Engineer: This site on a head-tail adaptor protein from Spirosoma poses a mixed chemical problem: strands carrying small and hydrophobic side chains, bordered by loops with acidic ones. How should a nanobody cover both?

Target sequence: MIKQYPYQLWVLAVAESDVDNQGNFLESESQFVLTASCRDEANTGGQTVQLADSSTIKYDTLIQLPKSCPVIEAGASIKVLDGSTLRVEGIVKRFSRDQLHCRLWV

Starting nanobody: QVQLVESGGGLVQPGGSLRLSCAASGFPEFPLVSNWYRQVPGQGLEWVTSIFPFGYTEYADSVKGRFTVSRDNPKSTVSLQMNSLKPEDTGVYYCMAIFQDGKFKFHWGQGTQVTVSS

Structure prediction before any mutation:
Amino acid sequence: MIKQYPYQLWVLAVAESDVDNQGNFLESESQFVLTASCRDEANTGGQTVQLADSSTIKYDTLIQLPKSCPVIEAGASIKVLDGSTLRVEGIVKRFSRDQLHCRLWV
Amino acid sequence: QVQLVESGGGLVQPGGSLRLSCAASGFPEFPLVSNWYRQVPGQGLEWVTSIFPFGYTEYADSVKGRFTVSRDNPKSTVSLQMNSLKPEDTGVYYCMAIFQDGKFKFHWGQGTQVTVSS
Repeated sequence: MIKQYPYQLWVLAVAESDVDNQGNFLESESQFVLTASCRDEANTGGQTVQLADSSTIKYDTLIQLPKSCPVIEAGASIKVLDGSTLRVEGIVKRFSRDQLHCRLWV
Repeated sequence: QVQLVESGGGLVQPGGSLRLSCAASGFPEFPLVSNWYRQVPGQGLEWVTSIFPFGYTEYADSVKGRFTVSRDNPKSTVSLQMNSLKPEDTGVYYCMAIFQDGKFKFHWGQGTQVTVSS
């Protein structure tokens, strides 16, 4: 059977600040962290999405996610992986939570 | 500030079981995603399992059917039940939380040692 959300969404996140052995603050580390399961769909039709400011923009990929997905704000960097295989990489243009699922346009 | 404290590690024989706990405190809101990772000797950090909002879970193939992650929201704890343990499961197990505090942020616990050996 085909899984509804067979891929993994990774989102760039920032570590809390740390200190070194001498008490100096380290730069914030960033790393991609596994955030949700998902399924990506390419935008082959050139469709657009309405942003929060009511403007519209073309998107490259629509990502379907379960309704349990945490909110992922516009501007976040994301990757969609299938195991170790990169499928999608981009910047979130919009996120929405619907009745049965979430969607993310990149 | 934020804290994640793992417990429940130890020495167990092959085929045995352990239950790890990860207690969260100091977070501005309950973590969005809670994760277990492990560092196996001679290998890098390996993702083990995640628990998402509404109890949705994912598992690495190497642990599916043997490990079960669960969450107790009132106690702000996440547990990892590890059954049918193998020597290959030996390592330091870390919990890691993803949360929002203006941005997506992450925080690691200090780790707990699991040793599966005769």

Analyst: Every structure and binding verdict here is a computed prediction, not a measurement. Numbering runs sequentially along each chain, with no antibody scheme. Initially, the binder's CDR3 residues F104 and F106 form backbone hydrogen bonds with target V14, while its CDR2 residue F52 rests against target T35 and A36.

Engineer: Changes always refer to the binder. What do E58H in CDR2 and H107N in CDR3 do?

Analyst: They are expected to hurt, so the starting design remains the current lead. E58 only grazes target S37, and H107 target E16. The mutant has no reliable pose, which such faint contacts don't explain.

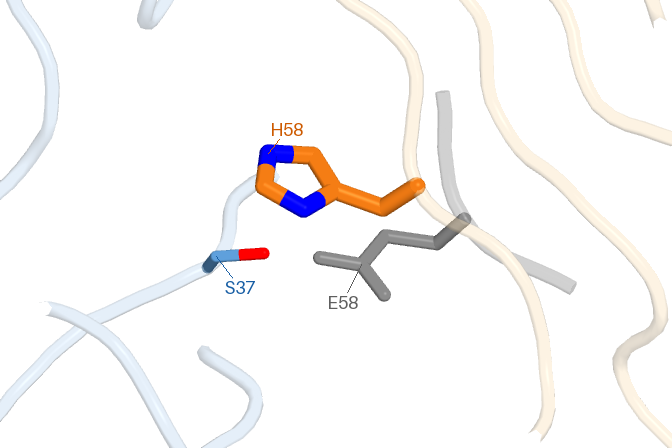
E58H near target S37, with the old side chain gray, the new one orange and target residues blue. In every panel, a dashed line is a polar contact in that particular model; the text follows the consensus of the predictions, so the two can differ.

Engineer: What about V33P, F52M, I98R and F104Y?

Analyst: That combination is predicted to be very damaging, with no dependable placement. I98 lies against target V33, and F104 against target V11, A13, T35 and I72. Adding charge and a hydroxyl to these largely nonpolar surroundings may be costly, but the CDR1 proline or the lost F52 ring could also be responsible.

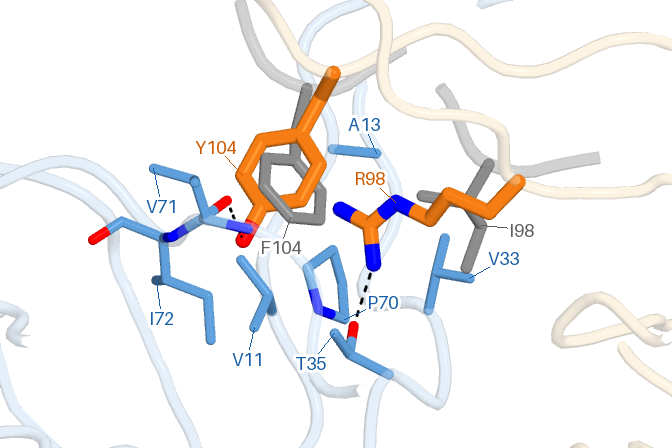
F104Y and I98R with target V11, A13, V33, T35 and I72.

Engineer: And Y56E, I98L and D101R?

Analyst: These are predicted to boost binding, and the mutant becomes the current lead. In CDR3, L98 keeps target V33 and adds T35, while R101 forms a salt bridge with target E16 where aspartate had no steady partner. In CDR2, E56 loses tyrosine's faint contacts, and F52 and E58 gain target L34. Better fit and complementary charge may both contribute.

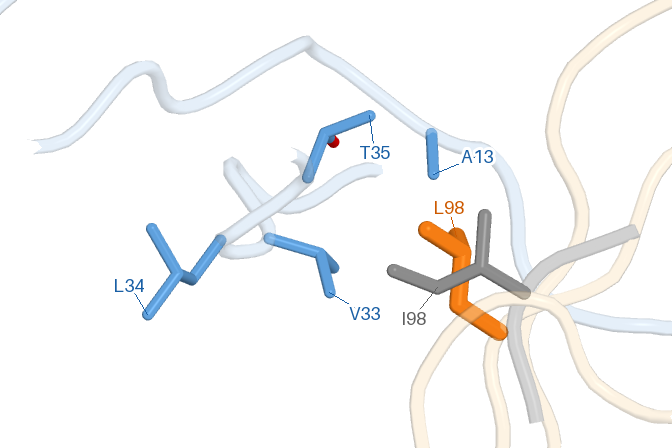
I98L with target A13, V33, L34 and T35.

Engineer: How do L32M, F52Q, F54E and F104Y fare?

Analyst: They are computed to be strongly unfavorable, and the pose becomes uncertain. In the current lead, L32 touches target P70, F52 covers target L34 through A36, and F54 meets target S68. Making three phenylalanines more polar may weaken the packing, though no single change is isolated.

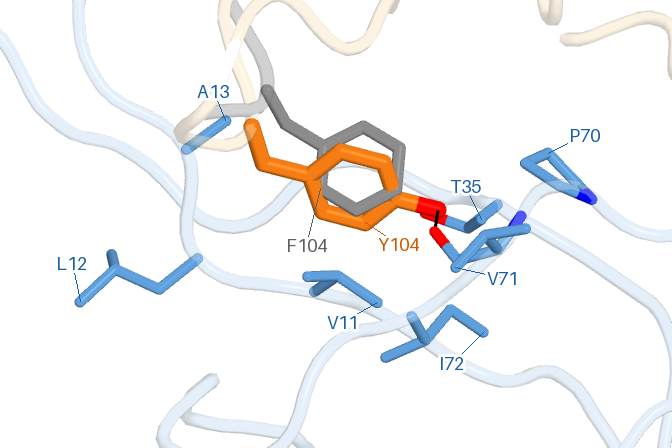
F104Y with target V11, A13, T35, P70 and I72.

Engineer: What happens with M96F and L98I, both in CDR3?

Analyst: The pair is predicted to diminish binding. F96 touches target V33 just as methionine does, but I98 loses target T35, and binder E58 loses target L34. Leucine, branching farther from the backbone, may fit better, although F96 could share the blame.

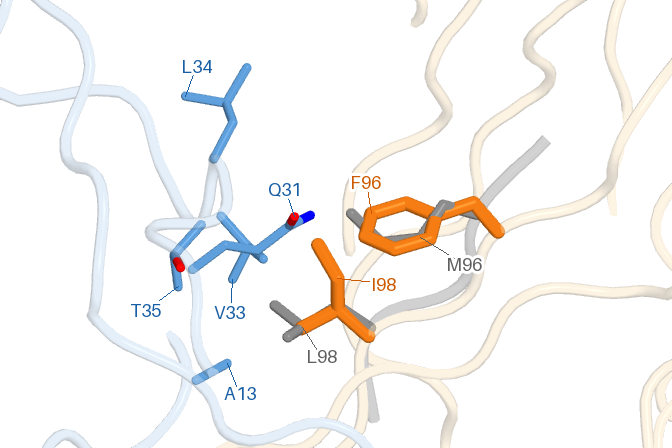
L98I and M96F with target Q31, V33, L34 and T35.

Engineer: Take L32S, R101Y and F104E.

Analyst: This mutant is expected to hurt binding. S32 still reaches target P70, but Y101 gives up the salt bridge to target E16. E104 merely brushes the patch that phenylalanine covers and loses the backbone bond to target V14. A carboxylate probably suits that nonpolar spot poorly.

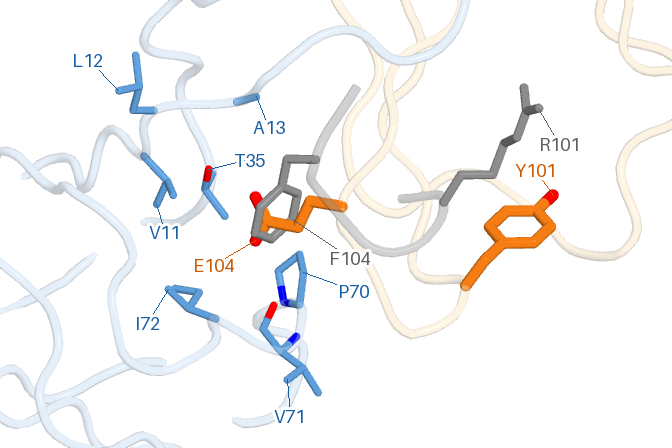
F104E and R101Y with target V11, A13, T35, P70 and I72.

Engineer: What do the predictions make of E58R and L98Q?

Analyst: Together they are computed to be unfavorable. Q98 keeps target V33 and gains hydrogen bonds to target T35 and the L34 backbone, while R58 loses target L34. The new bonds may not repay the cost of stripping water from an amide, or the loss at 58 may dominate.

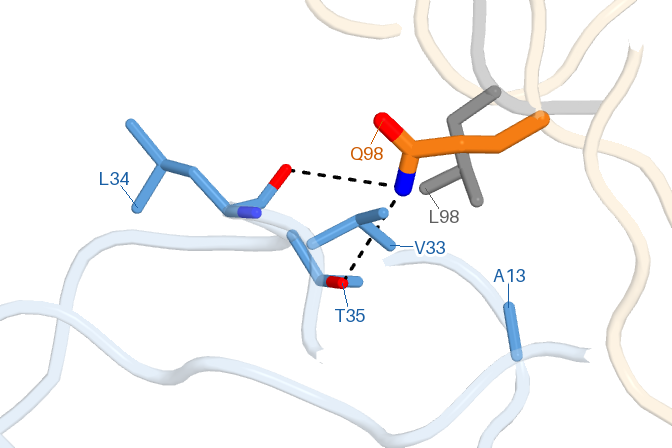
L98Q with target V33, L34 and T35.

Engineer: And F54Y with F104I?

Analyst: They are predicted to be tolerated, with no clear gain, so the current lead stays. Y54 still meets target S68. I104 retains target A13 and the V14 backbone bond but sheds the ring's other contacts. This suggests that a smaller hydrophobic residue can serve there.

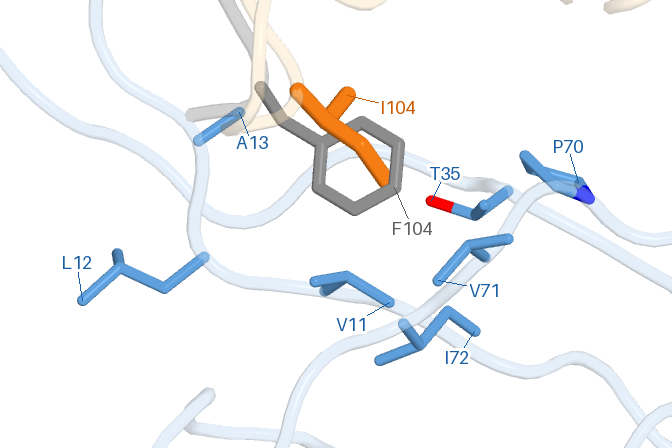
F104I with target V11, A13, T35, P70 and I72.

Engineer: Consider S50V, L98F, Q100Y and F106V.

Analyst: A large loss of binding is predicted, without a trustworthy pose. F106 normally spans target A13 through A15, S30 and Q31, a surface valine may be too short to cover. F98 could also crowd target V33 and T35, and Y100 could disturb glutamine's bond to the target V71 backbone.

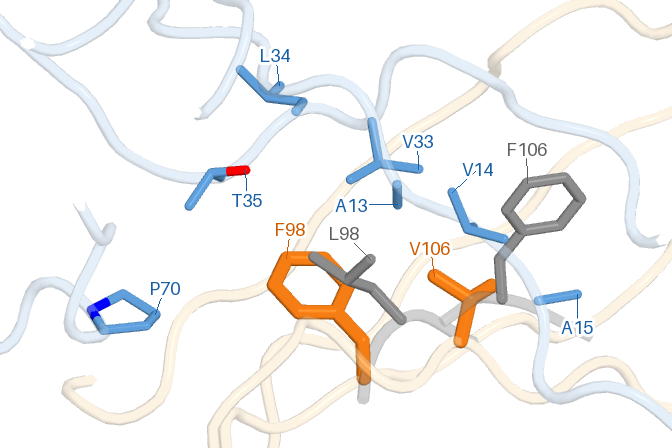
F106V and L98F with target A13, V14, A15, V33 and T35.

Engineer: What about F52S, F54E, M96I and F99L?

Analyst: They are expected to hurt badly, leaving the binder's placement unresolved. The mutant removes rings that meet target L34 through A36, S68 and E16, and reshapes the contact with target V33. Lost hydrophobic coverage is a plausible cause.

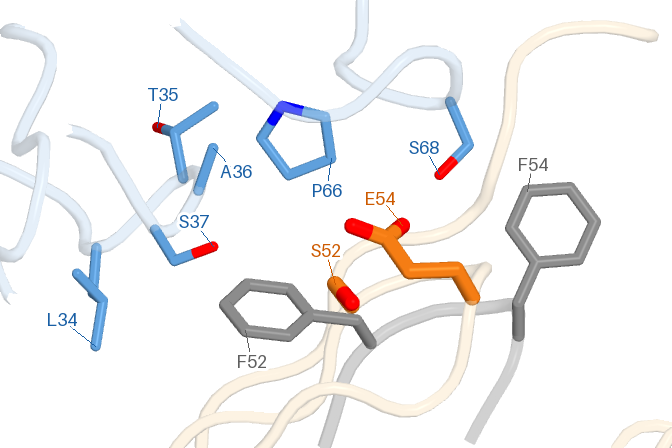
F52S and F54E with target L34, T35, A36 and S68.

Engineer: How does CDR3 respond to L98R, F99Y and F106L?

Analyst: The result is computed to be highly unfavorable, and no convincing pose emerges. Arginine would bring charge to leucine's place beside target V33, and L106 lacks a flat ring to lay along the target strand. Either could matter, as could the new hydroxyl near target E16.

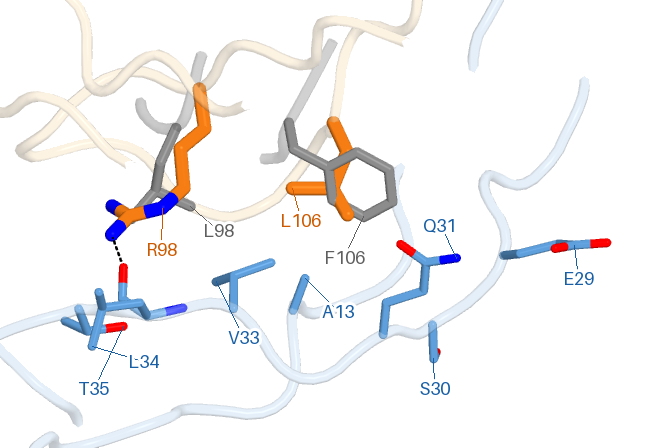
F106L and L98R with target A13, S30, Q31, V33 and T35.

Engineer: And F54V with Q100K?

Analyst: This pair is predicted to be advantageous and is carried forward as the current lead. K100 preserves the hydrogen bond to the target V71 backbone and adds a salt bridge with target E73. V54 hardly reaches target S68, so the charge pair is the likelier source of the gain.

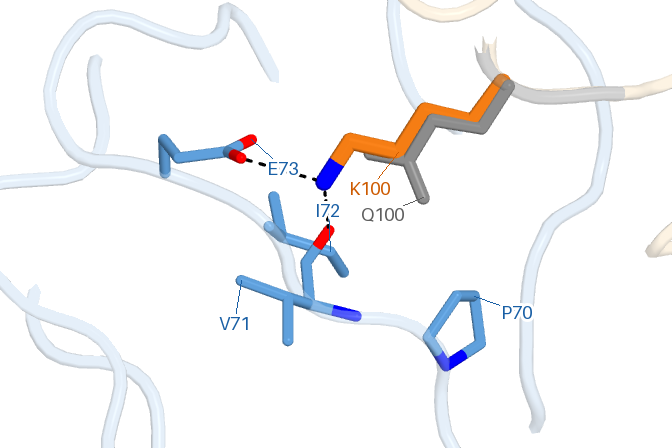
Q100K with target P70, V71, I72 and E73.

Engineer: What comes of L32N, V33G, E58V and F106Y?

Analyst: They are expected to help, and all four enter the current lead. V58 adds target Q8 to its L34 contact, plausibly a better match than a carboxylate. Y106 keeps most of the ring contacts and the backbone bonds to target V14 and E16. In CDR1, N32 retains target P70 while G33 loses target T35. Binder K100 also loses its backbone partner, and credit can't be assigned to one change.

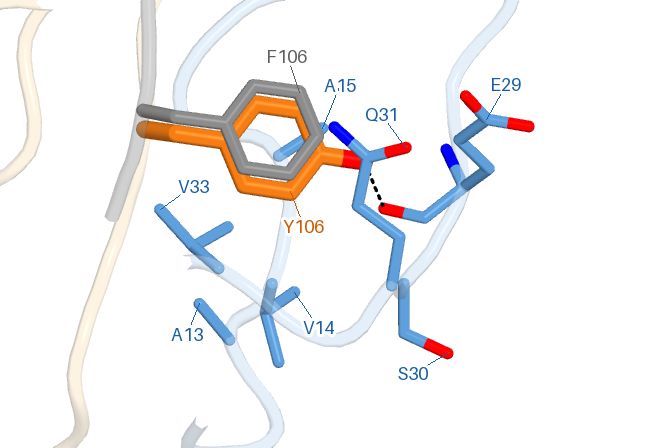
F106Y with target A13, V14, A15, S30 and Q31.

Engineer: What about E29S, F30S and V54D?

Analyst: These are computed to be about neutral and aren't kept. Binder positions 29 and 30, in CDR1, have no steady target contact before or after. D54 gains a hydrogen bond to target S68, perhaps worth little where water competes for it.

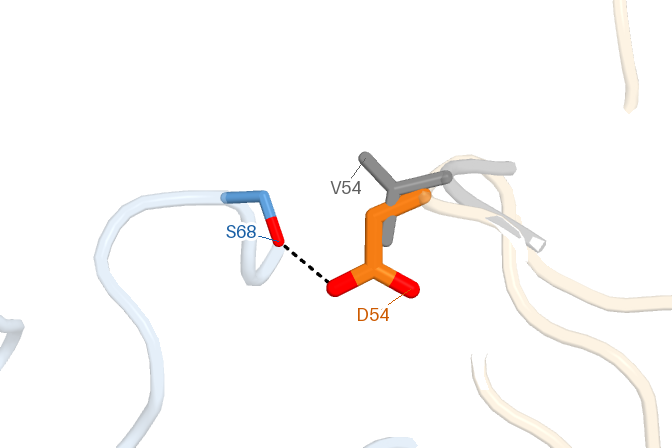
V54D with target S68.

Engineer: Take N35R, L98P, F104R and Y106S.

Analyst: The set is predicted to diminish binding sharply, with no credible pose. It puts charge into the nonpolar patch around target V11 and I72 and removes the ring over target A13 through A15. Proline may also distort CDR3, and R35 adds bulk near target V33 and L34.

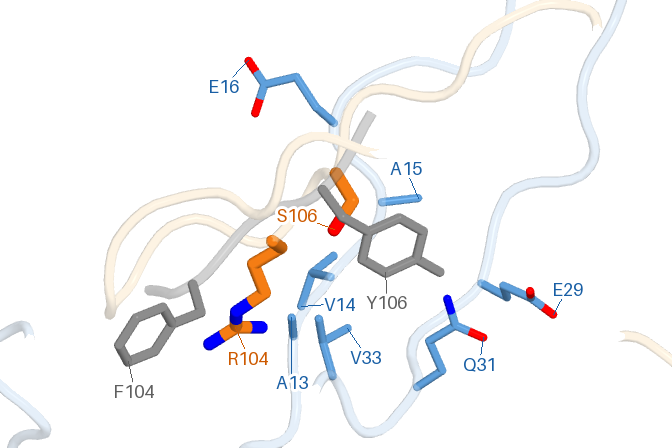
Y106S and F104R laid onto the current lead's pose, with target A13, V14, A15, Q31 and V33.

Engineer: And S50D, V58H, K100E and Y106H?

Analyst: Their effect is predicted to be severely damaging, and the complex can't be modelled with confidence. E100 would face target E73 with like charge in place of a salt bridge. D50 and H58 add polarity near target L34, and H106 offers a smaller ring. Any of these may contribute.

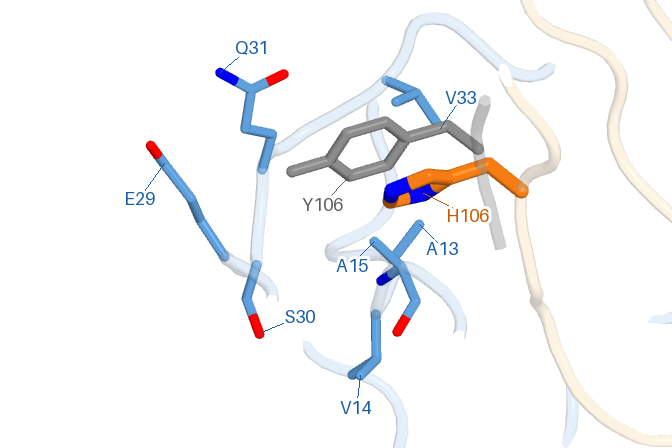
Y106H with target A13, V14, A15, S30 and Q31.

Engineer: Which design is best overall?

Analyst: The one carrying L32N, V33G, F54V, Y56E, E58V, I98L, Q100K, D101R and F106Y. It is predicted to bind far better than the start, with moderate confidence in its interface.

Final sequence: QVQLVESGGGLVQPGGSLRLSCAASGFPEFPNGSNWYRQVPGQGLEWVTSIFPVGETVYADSVKGRFTVSRDNPKSTVSLQMNSLKPEDTGVYYCMALFKRGKFKYHWGQGTQVTVSS

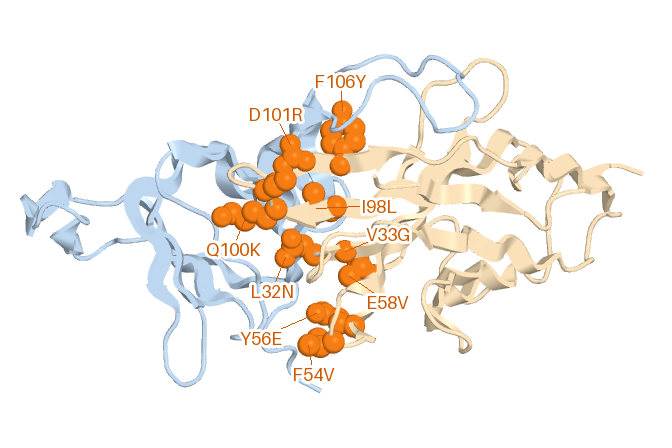
The whole final complex, target pale blue and binder pale orange, with side chains that differ from the start as orange spheres.

Engineer: So what does this target want from a binder?

Analyst: The predictions favor a CDR3 that pairs its backbone with target V14 and E16, with phenylalanine or tyrosine at binder 106 and a hydrophobic residue at 104. They favor M96 and L98 against target V33, and W47, F52 and V58 around target L34. At the edges, they favor positive K100 and R101 facing target E73 and E16. Binder position 54 seems more permissive.

They disfavor mutants that put charge at 98 or 104, lose the large rings at 52 or 106, or place an acid opposite target E73, and extra hydrogen bonds don't guarantee a gain. Since every mutant combines changes, these preferences remain inferences.